Edits to a nanobody against the DNA repair protein RecO

A phenylalanine set in a helix marks the site considered here on RecO, a DNA repair protein from Oceanospirillales. The binder is a nanobody (VHH), and the target sequence may cover only one domain of the protein. All structures and binding effects described here are inferred by computation, and none is measured.

Target sequence: MQNSSNLTYYVLHRRPYRESSQIVDLFCEKQGRFSALHRVNKKNPALQPFTPYQMQFSGRGDLKYCQHVEINYPSIYSTSSSAVNGGSVKGQFLKGRNLYCGFYLNELIIRLTWKDEPQAELYQVYQQTLLGLLQLENDMQSEPLLRRFEFHLLAVMGYQYNWQQDSDCRDIQANQFYSFDPFSGFNLITVHTHGVPQAQRFPGHALLAIAAEDWQHELSWPVAKHIARLALNPLLGDKPLASRELFKKL

Starting nanobody: QVQLQESGGGLVQAGGSLRLSCTASGRPFSESIVGWFRQAPGKDREFVAAILDFDESTDNAGSVKGRFTISRDNAKNTVYLQMNSLKPEDTAVYYCAAFGFDDSNPNEPTLYWGQGTQVTVSS

Predicted starting complex, target first:
């Protein structure tokens, strides 16, 4: 390990513990997801979500204490040319719909990943997604960011979909229609296909656009969202996501 | 169990004001991010305003910016939505929601909703 003081931690969830502490569920590239204790006082304010912390840990029990906690923005927070406002996002916090998009990401990670199992690629996509949300001026532009995160999470769970081939390993054709099965992927719809609702008949040109990350294509947003829901819902089971109930569109 | 109760809705003329209240039982609002949402007939539910638990900073949807103010009174365990300069477009059922945790499953986020209160703005 190069230097433990350079590790960045995000808070996914927190709750009060006893009179002056929090239990925090942290997410870190090298350590994955784990819980810790944080003492709250004038010198150690309560930890907040979506904020990059640098910290160390002490103690001998199962649940360690956070030590030397500081907000520490990685260098990617200083990108000025990609920011809609033309500046650094340091010190900024998610606003409006994007705040709840952040809770959606956290809830997905909590529900679908294992503690103490590093998921470095998911962590990197999580960090990039938060930065993207911080830089948006238009709330509606969040959709591609959420879709990228969702499909990467699915891949981590073992559900990586081929957006260029159907379940028979034939190339997806722009002028054909496909159904989606969370376990087998895309299936060509023919005159012999039945039992597939019209809303779940996806045009090949939309699938190819999503594969190319062409979010200017008129159908890429709604098709990607529908497919992500079809893929995620079986993994989430009957308990609805709290964040989805808030917006009904996440 | 935590229960949220909205009040303060009603009928008001355009340009008027209303103050919505959301009171929690069972757990302090000071430990939750609290938001107001609204839903007009035939439309999707939309975000209106939120207040954060750690620094009391607030945020408003663009459509209500400058007209609506969210605030919190921890002594009364109540969150308010002050609605000024009301327009017919503000007519909706308004819901209070709080992100928190459930004692029986404290490691997962839990969402608490109120029952909603009707706001009707006449022209």

The phenylalanine is the target's F103. The site also takes in the helical residues Y100, E107 and I110, a strand running from L12 to P16, and a helical stretch from A242 to F247. Numbering is sequential along each chain and follows no antibody scheme. Every edit is made in the binder, on the best design so far, called the current lead. The first lead is the starting nanobody, which the model cannot place on the target with confidence.

Design 1. L52S replaces a leucine in the binder's CDR2 with a small polar residue. The leucine has no contacts that can be assigned, because the starting pose is uncertain. By the model, this design is less likely to bind than the starting nanobody, which remains the current lead. The serine variant is no easier to place, so contacts offer no explanation.

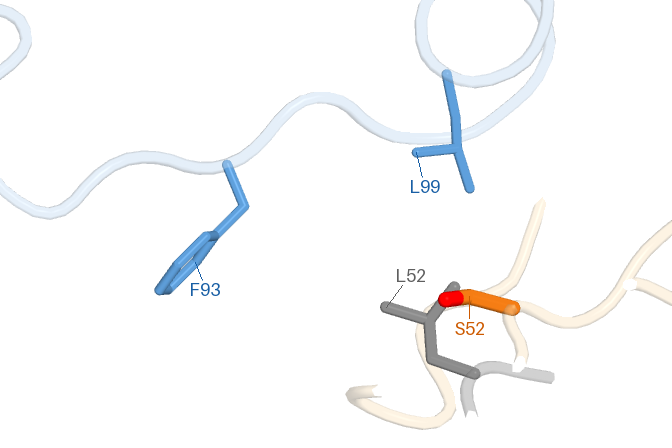
The binder's L52S edit near target F93 and L99, with the old side chain in gray, the new one in orange and target residues in blue. Here and below, any dashes link polar atoms that lie close in one sampled model; only those that persist from model to model count as bonds in the text.

Design 2. E31P puts proline in place of a CDR1 glutamate, whose contacts are likewise unknown. The model rates the result more likely to bind, and it becomes the current lead. The proline makes no consistent contact with the target, so any benefit is probably indirect. Proline restricts the backbone and may favor a useful loop shape, although removing the negative charge could also matter.

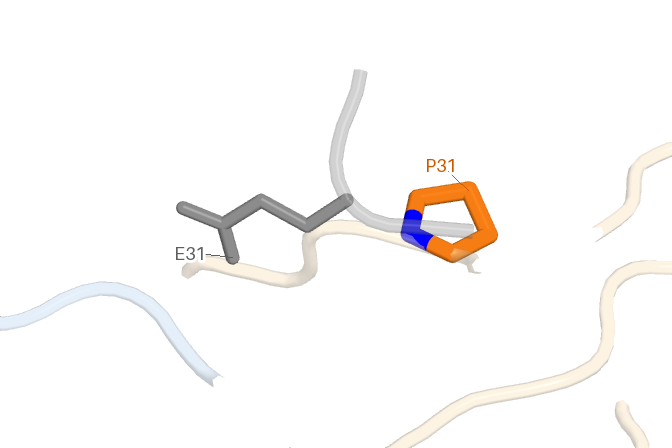
The binder's E31P edit, with the old binder laid onto the new pose and no target residue near enough to draw.

Design 3. D53Y in CDR2 is combined with L111W in CDR3. In the current lead, the aspartate forms a salt bridge with target R14, and the leucine rests against target A242, E245 and L246. The pair is far less likely to bind, by the model, and both edits are dropped. The nanobody can no longer be placed reliably. Loss of the salt bridge or crowding by either large ring could be responsible, and this design cannot separate them.

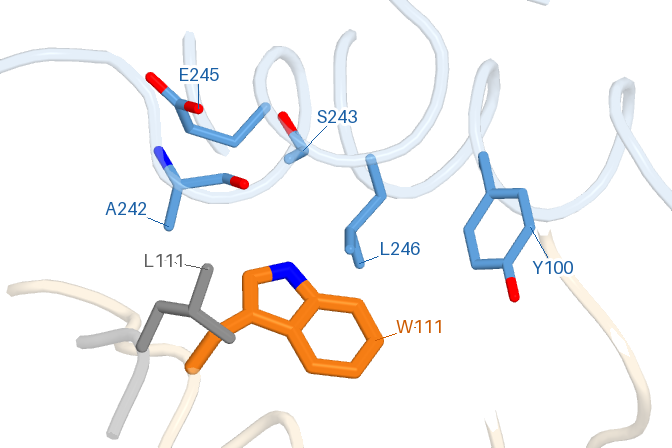
The binder's L111W edit beside target Y100, A242, S243, E245 and L246.

Design 4. P109Y exchanges a CDR3 proline, which lies against target E107 and A242, for tyrosine. The predicted likelihood of binding rises, and this design takes over as the current lead. The tyrosine donates or accepts a hydrogen bond at the backbone of target L12 and presses against target H13, F103, N106, E107 and I110. It thus spans the gap between strand and helix. The likely advantage is a ring broad enough to cover nonpolar surface, tipped with a hydroxyl that can reach a polar partner.

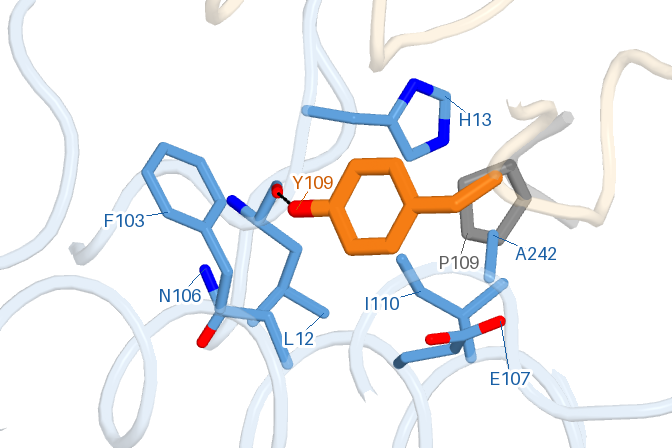
The binder's P109Y edit among target L12, H13, F103, N106, E107, I110 and A242.

Design 5. Y109N substitutes asparagine for that tyrosine, the residue bonded to the target's L12 backbone and packed between H13 and the F103 helix. The model finds this design much less likely to bind, and the tyrosine stays. Asparagine only grazes target E107 and A242. It can form hydrogen bonds, but it appears too short to reach the strand and has no ring to fill the intervening space.

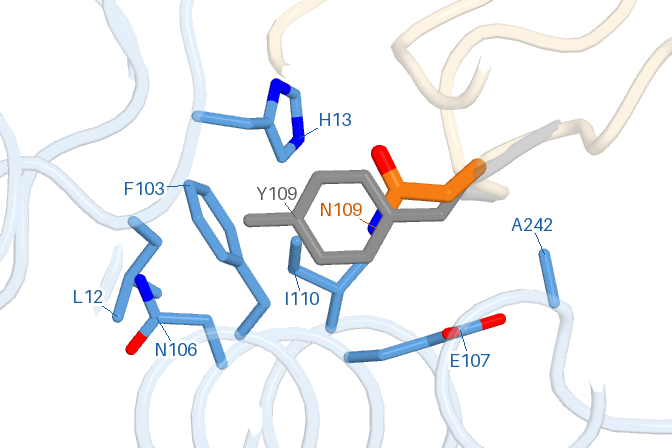
The binder's Y109N edit, shown with target L12, H13, F103, E107, I110 and neighboring residues.

Design 6. D53S in CDR2 and E108R in CDR3 each remove an acidic side chain from a salt bridge, with target R14 and target K239 respectively. The design is about as likely to bind as the current lead, by the model, and is not adopted. The serine makes only marginal contact with R14, while the arginine lies against K239 despite their shared positive charge. Elsewhere, binder D103 gains a salt bridge with target R15. The new pairing may offset the losses, or the original bridges may contribute little, as is common for charges exposed to water.

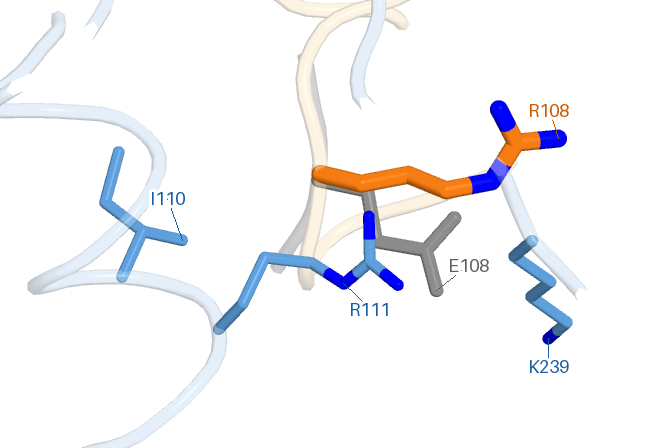
The binder's E108R edit near target I110, R111 and K239.

Design 7. F101W is paired with E108R, both in CDR3. The phenylalanine contacts target H13 and I110, and the glutamate, still present in the current lead, pairs with target K239. Together the edits make the nanobody more likely to bind in the model, and both are carried forward. The tryptophan lies along the target's strand at H13, R14 and R15 and also reaches target I23. The arginine again sits close to the like charge of K239, and binder D103 again forms a salt bridge with target R15, now packing against it too. Broader coverage of the strand is a plausible reason for the gain, but neither edit is tested alone.

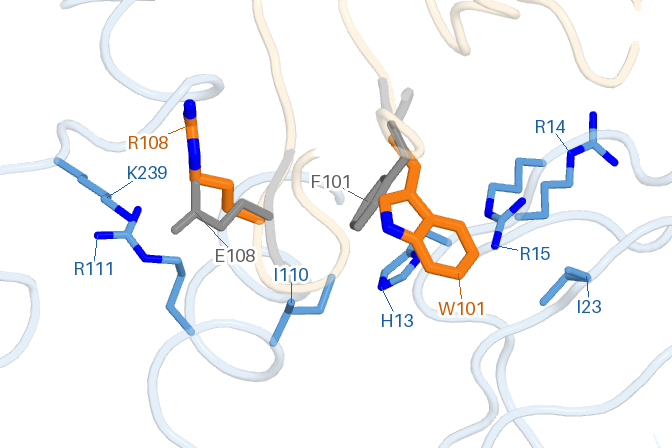
The binder's F101W and E108R edits with target H13, R14, R15, I23, I110, R111 and K239.

Design 8. I33L moves the branch point of a CDR1 side chain that touches target Y100 and F103. The modelled likelihood of binding is essentially unchanged, so the current lead keeps isoleucine. Leucine retains the contact with Y100 and trades F103 for target F247. This aromatic patch seems to accept either aliphatic shape.

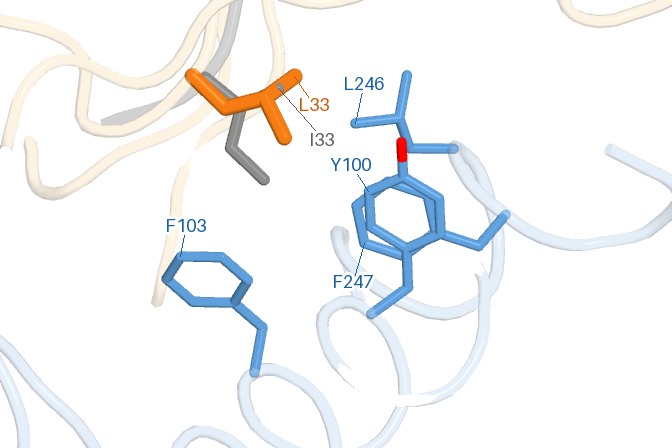
The binder's I33L edit facing target Y100, F103, L246 and F247.

Design 9. S32E lengthens a CDR1 serine that contacts target F103 and gives the position a negative charge. By the model, the design is more likely to bind, and it becomes the current lead. The glutamate keeps the F103 contact and extends to target R14, packing against it and forming a salt bridge. Its methylene groups and terminal carboxylate probably suit a spot where an aromatic ring adjoins an arginine. The surroundings also shift: binder W101 leaves target R14 and I23 for I110, and binder F54 loses touch with target P49.

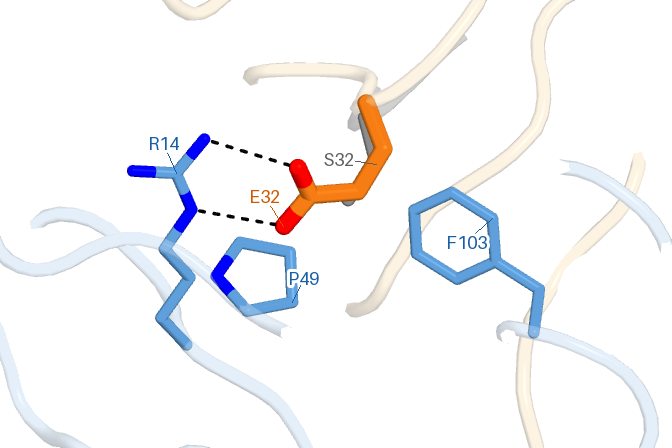
The binder's S32E edit near target R14, P49 and F103.

Design 10. F99L replaces a CDR3 phenylalanine, seated against target F103, A242, S243 and L246, with a smaller hydrophobic residue. Binding becomes far less likely, according to the model, and the edit is discarded. Leucine still meets F103 and A242 but falls short of S243 and L246. Among other shifts, binder E32 no longer packs against target R14 and binder W101 loses target I110. Hydrophobicity alone seems insufficient here, and the size and flat face of the ring may be needed to join the two helical surfaces.

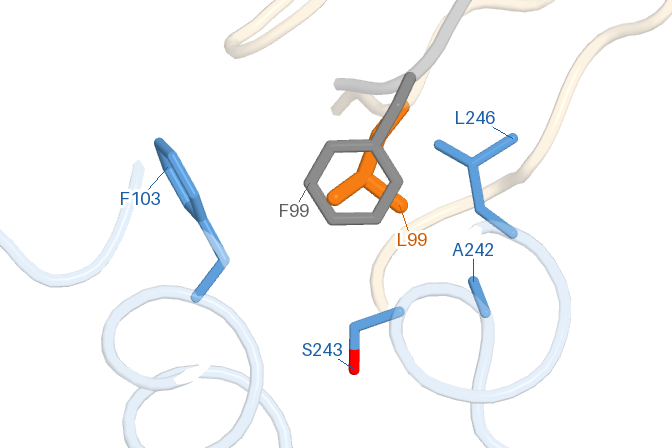
The binder's F99L edit beside target F103, A242, S243 and L246.

Design 11. N107D adds a negative charge at a CDR3 asparagine that only brushes target I110 and R111. The model judges the design neither more nor less likely to bind to any clear degree, and the current lead stands. The aspartate does form a salt bridge with target K239. As in design 6, pairing with this lysine seems to count for little, perhaps because it barely repays the cost of shedding water.

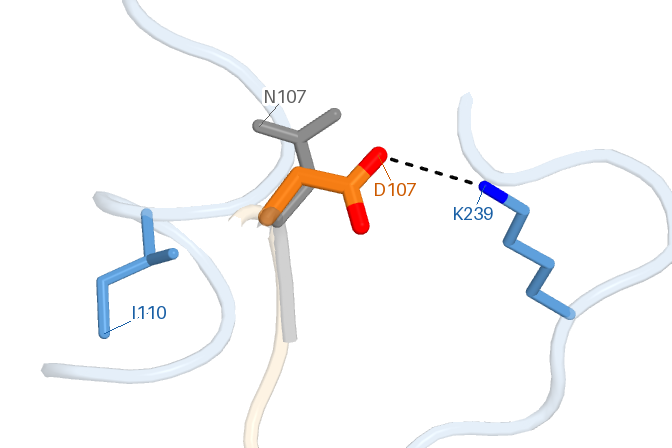
The binder's N107D edit near target I110 and K239.

Design 12. W101S removes the large CDR3 ring that now lies against target H13, R15 and I110. The chance of binding stays about level in the model, and the current lead retains tryptophan. Serine forms a hydrogen bond with H13 and remains in contact with R15. Binder D103 exchanges its salt bridge with R15 for a backbone hydrogen bond, and binder D59 loses its hydrogen bond to target Y100. Binder P28 and I33 pick up contacts with target P16 and L99, respectively. These adjustments may compensate for the missing ring, which cautions against attributing the gain in design 7 to tryptophan's bulk alone.

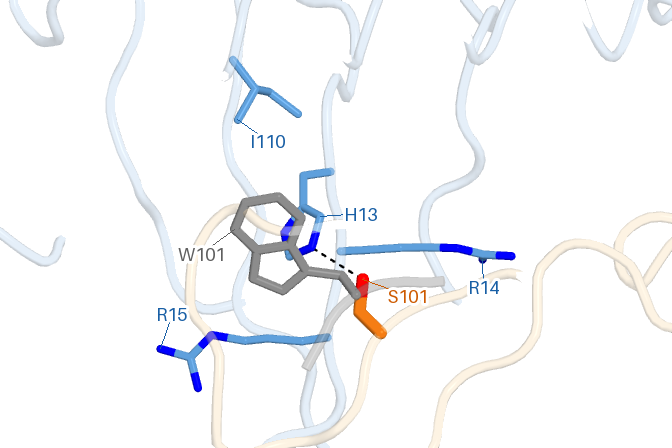
The binder's W101S edit alongside target H13, R14, R15 and I110.

Design 13. P106G and L111Y are made together in CDR3. The proline has no lasting contact with the target, and the leucine touches target E245 and L246. This combination is more likely to bind, by the model, and both edits enter the current lead. Glycine also stays clear of the target, while tyrosine keeps the leucine's partners and adds target A242. Binder Y109 shifts toward target H13 and away from N106, and binder R108 stops packing against target K239. The ring may cover the helix better, or glycine may let the loop relax, and the two effects cannot be separated. Tryptophan at position 111 accompanies a large predicted loss in design 3, so extra bulk cannot be assumed to help.

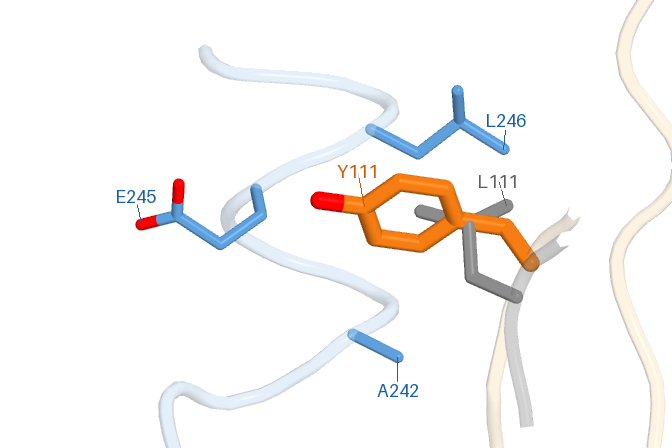
The binder's L111Y edit against target A242, E245 and L246.

Design 14. Y109K introduces lysine in place of the CDR3 tyrosine that bonds to the target's L12 backbone and contacts target H13, F103, E107 and I110. The model makes this design far less likely to bind, and the current lead is kept. No dependable pose remains, so the lysine's contacts are unknown. Lysine has length and could in principle pair with E107, but the results with proline, asparagine and lysine all suggest that this position benefits from tyrosine's combination of ring and hydroxyl.

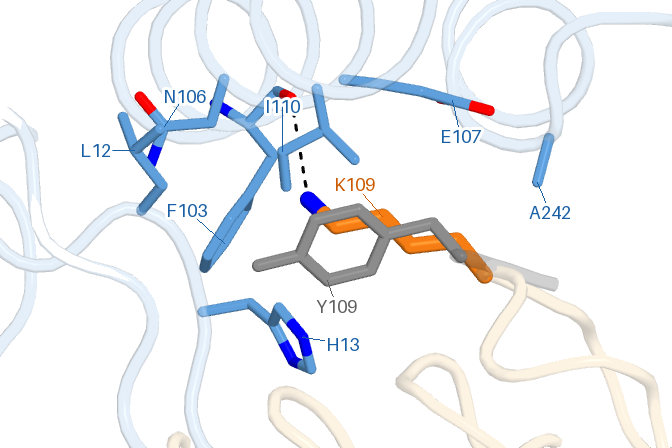
The binder's Y109K edit, shown with target L12, H13, F103, E107, I110 and neighboring residues.

The best design overall is design 13, which carries E31P, S32E, F101W, P106G, E108R, P109Y and L111Y. By the model, it is far more likely to bind than the starting nanobody, and its interface is predicted with confidence.

Final nanobody: QVQLQESGGGLVQAGGSLRLSCTASGRPFSPEIVGWFRQAPGKDREFVAAILDFDESTDNAGSVKGRFTISRDNAKNTVYLQMNSLKPEDTAVYYCAAFGWDDSNGNRYTYYWGQGTQVTVSS

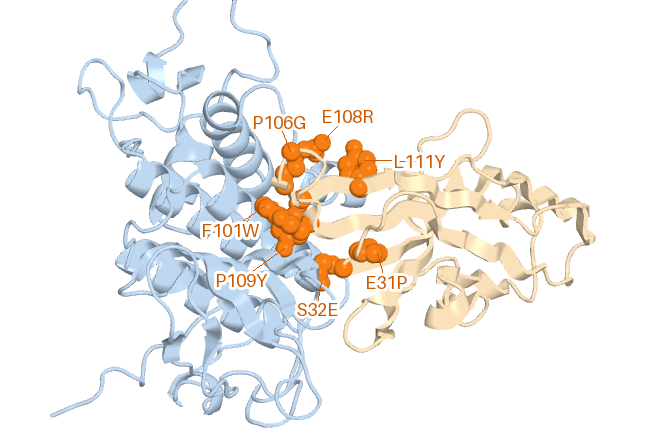
The whole final complex, with the target in pale blue, the binder in pale orange and side chains that differ from the start as orange spheres.

The predictions favor a binder that surrounds target F103 and reaches the neighboring strand and helix. The clearest preferences are in the binder's CDR3: tyrosine at 109, linking the target's L12 backbone to F103 and I110, and phenylalanine at 99, spanning target F103 and the stretch from A242 to F247. In CDR1, the model favors proline at 31, apparently indirectly, and glutamate at 32 to pair with target R14. Either isoleucine or leucine serves at 33.

Hydrophobic contacts complete the modelled interface. Binder Y111, F37 and W113 meet target L246, binder F47 meets target Y100, and binder L52 and F54 meet target F93, although none of these contacts is tested in isolation from a reliable pose. Binder position 101 accepts tryptophan or serine, and charge pairing with target K239 brings no evident gain. The predictions argue against asparagine or lysine at binder position 109, leucine at 99, serine at 52, and the combination of D53Y with L111W.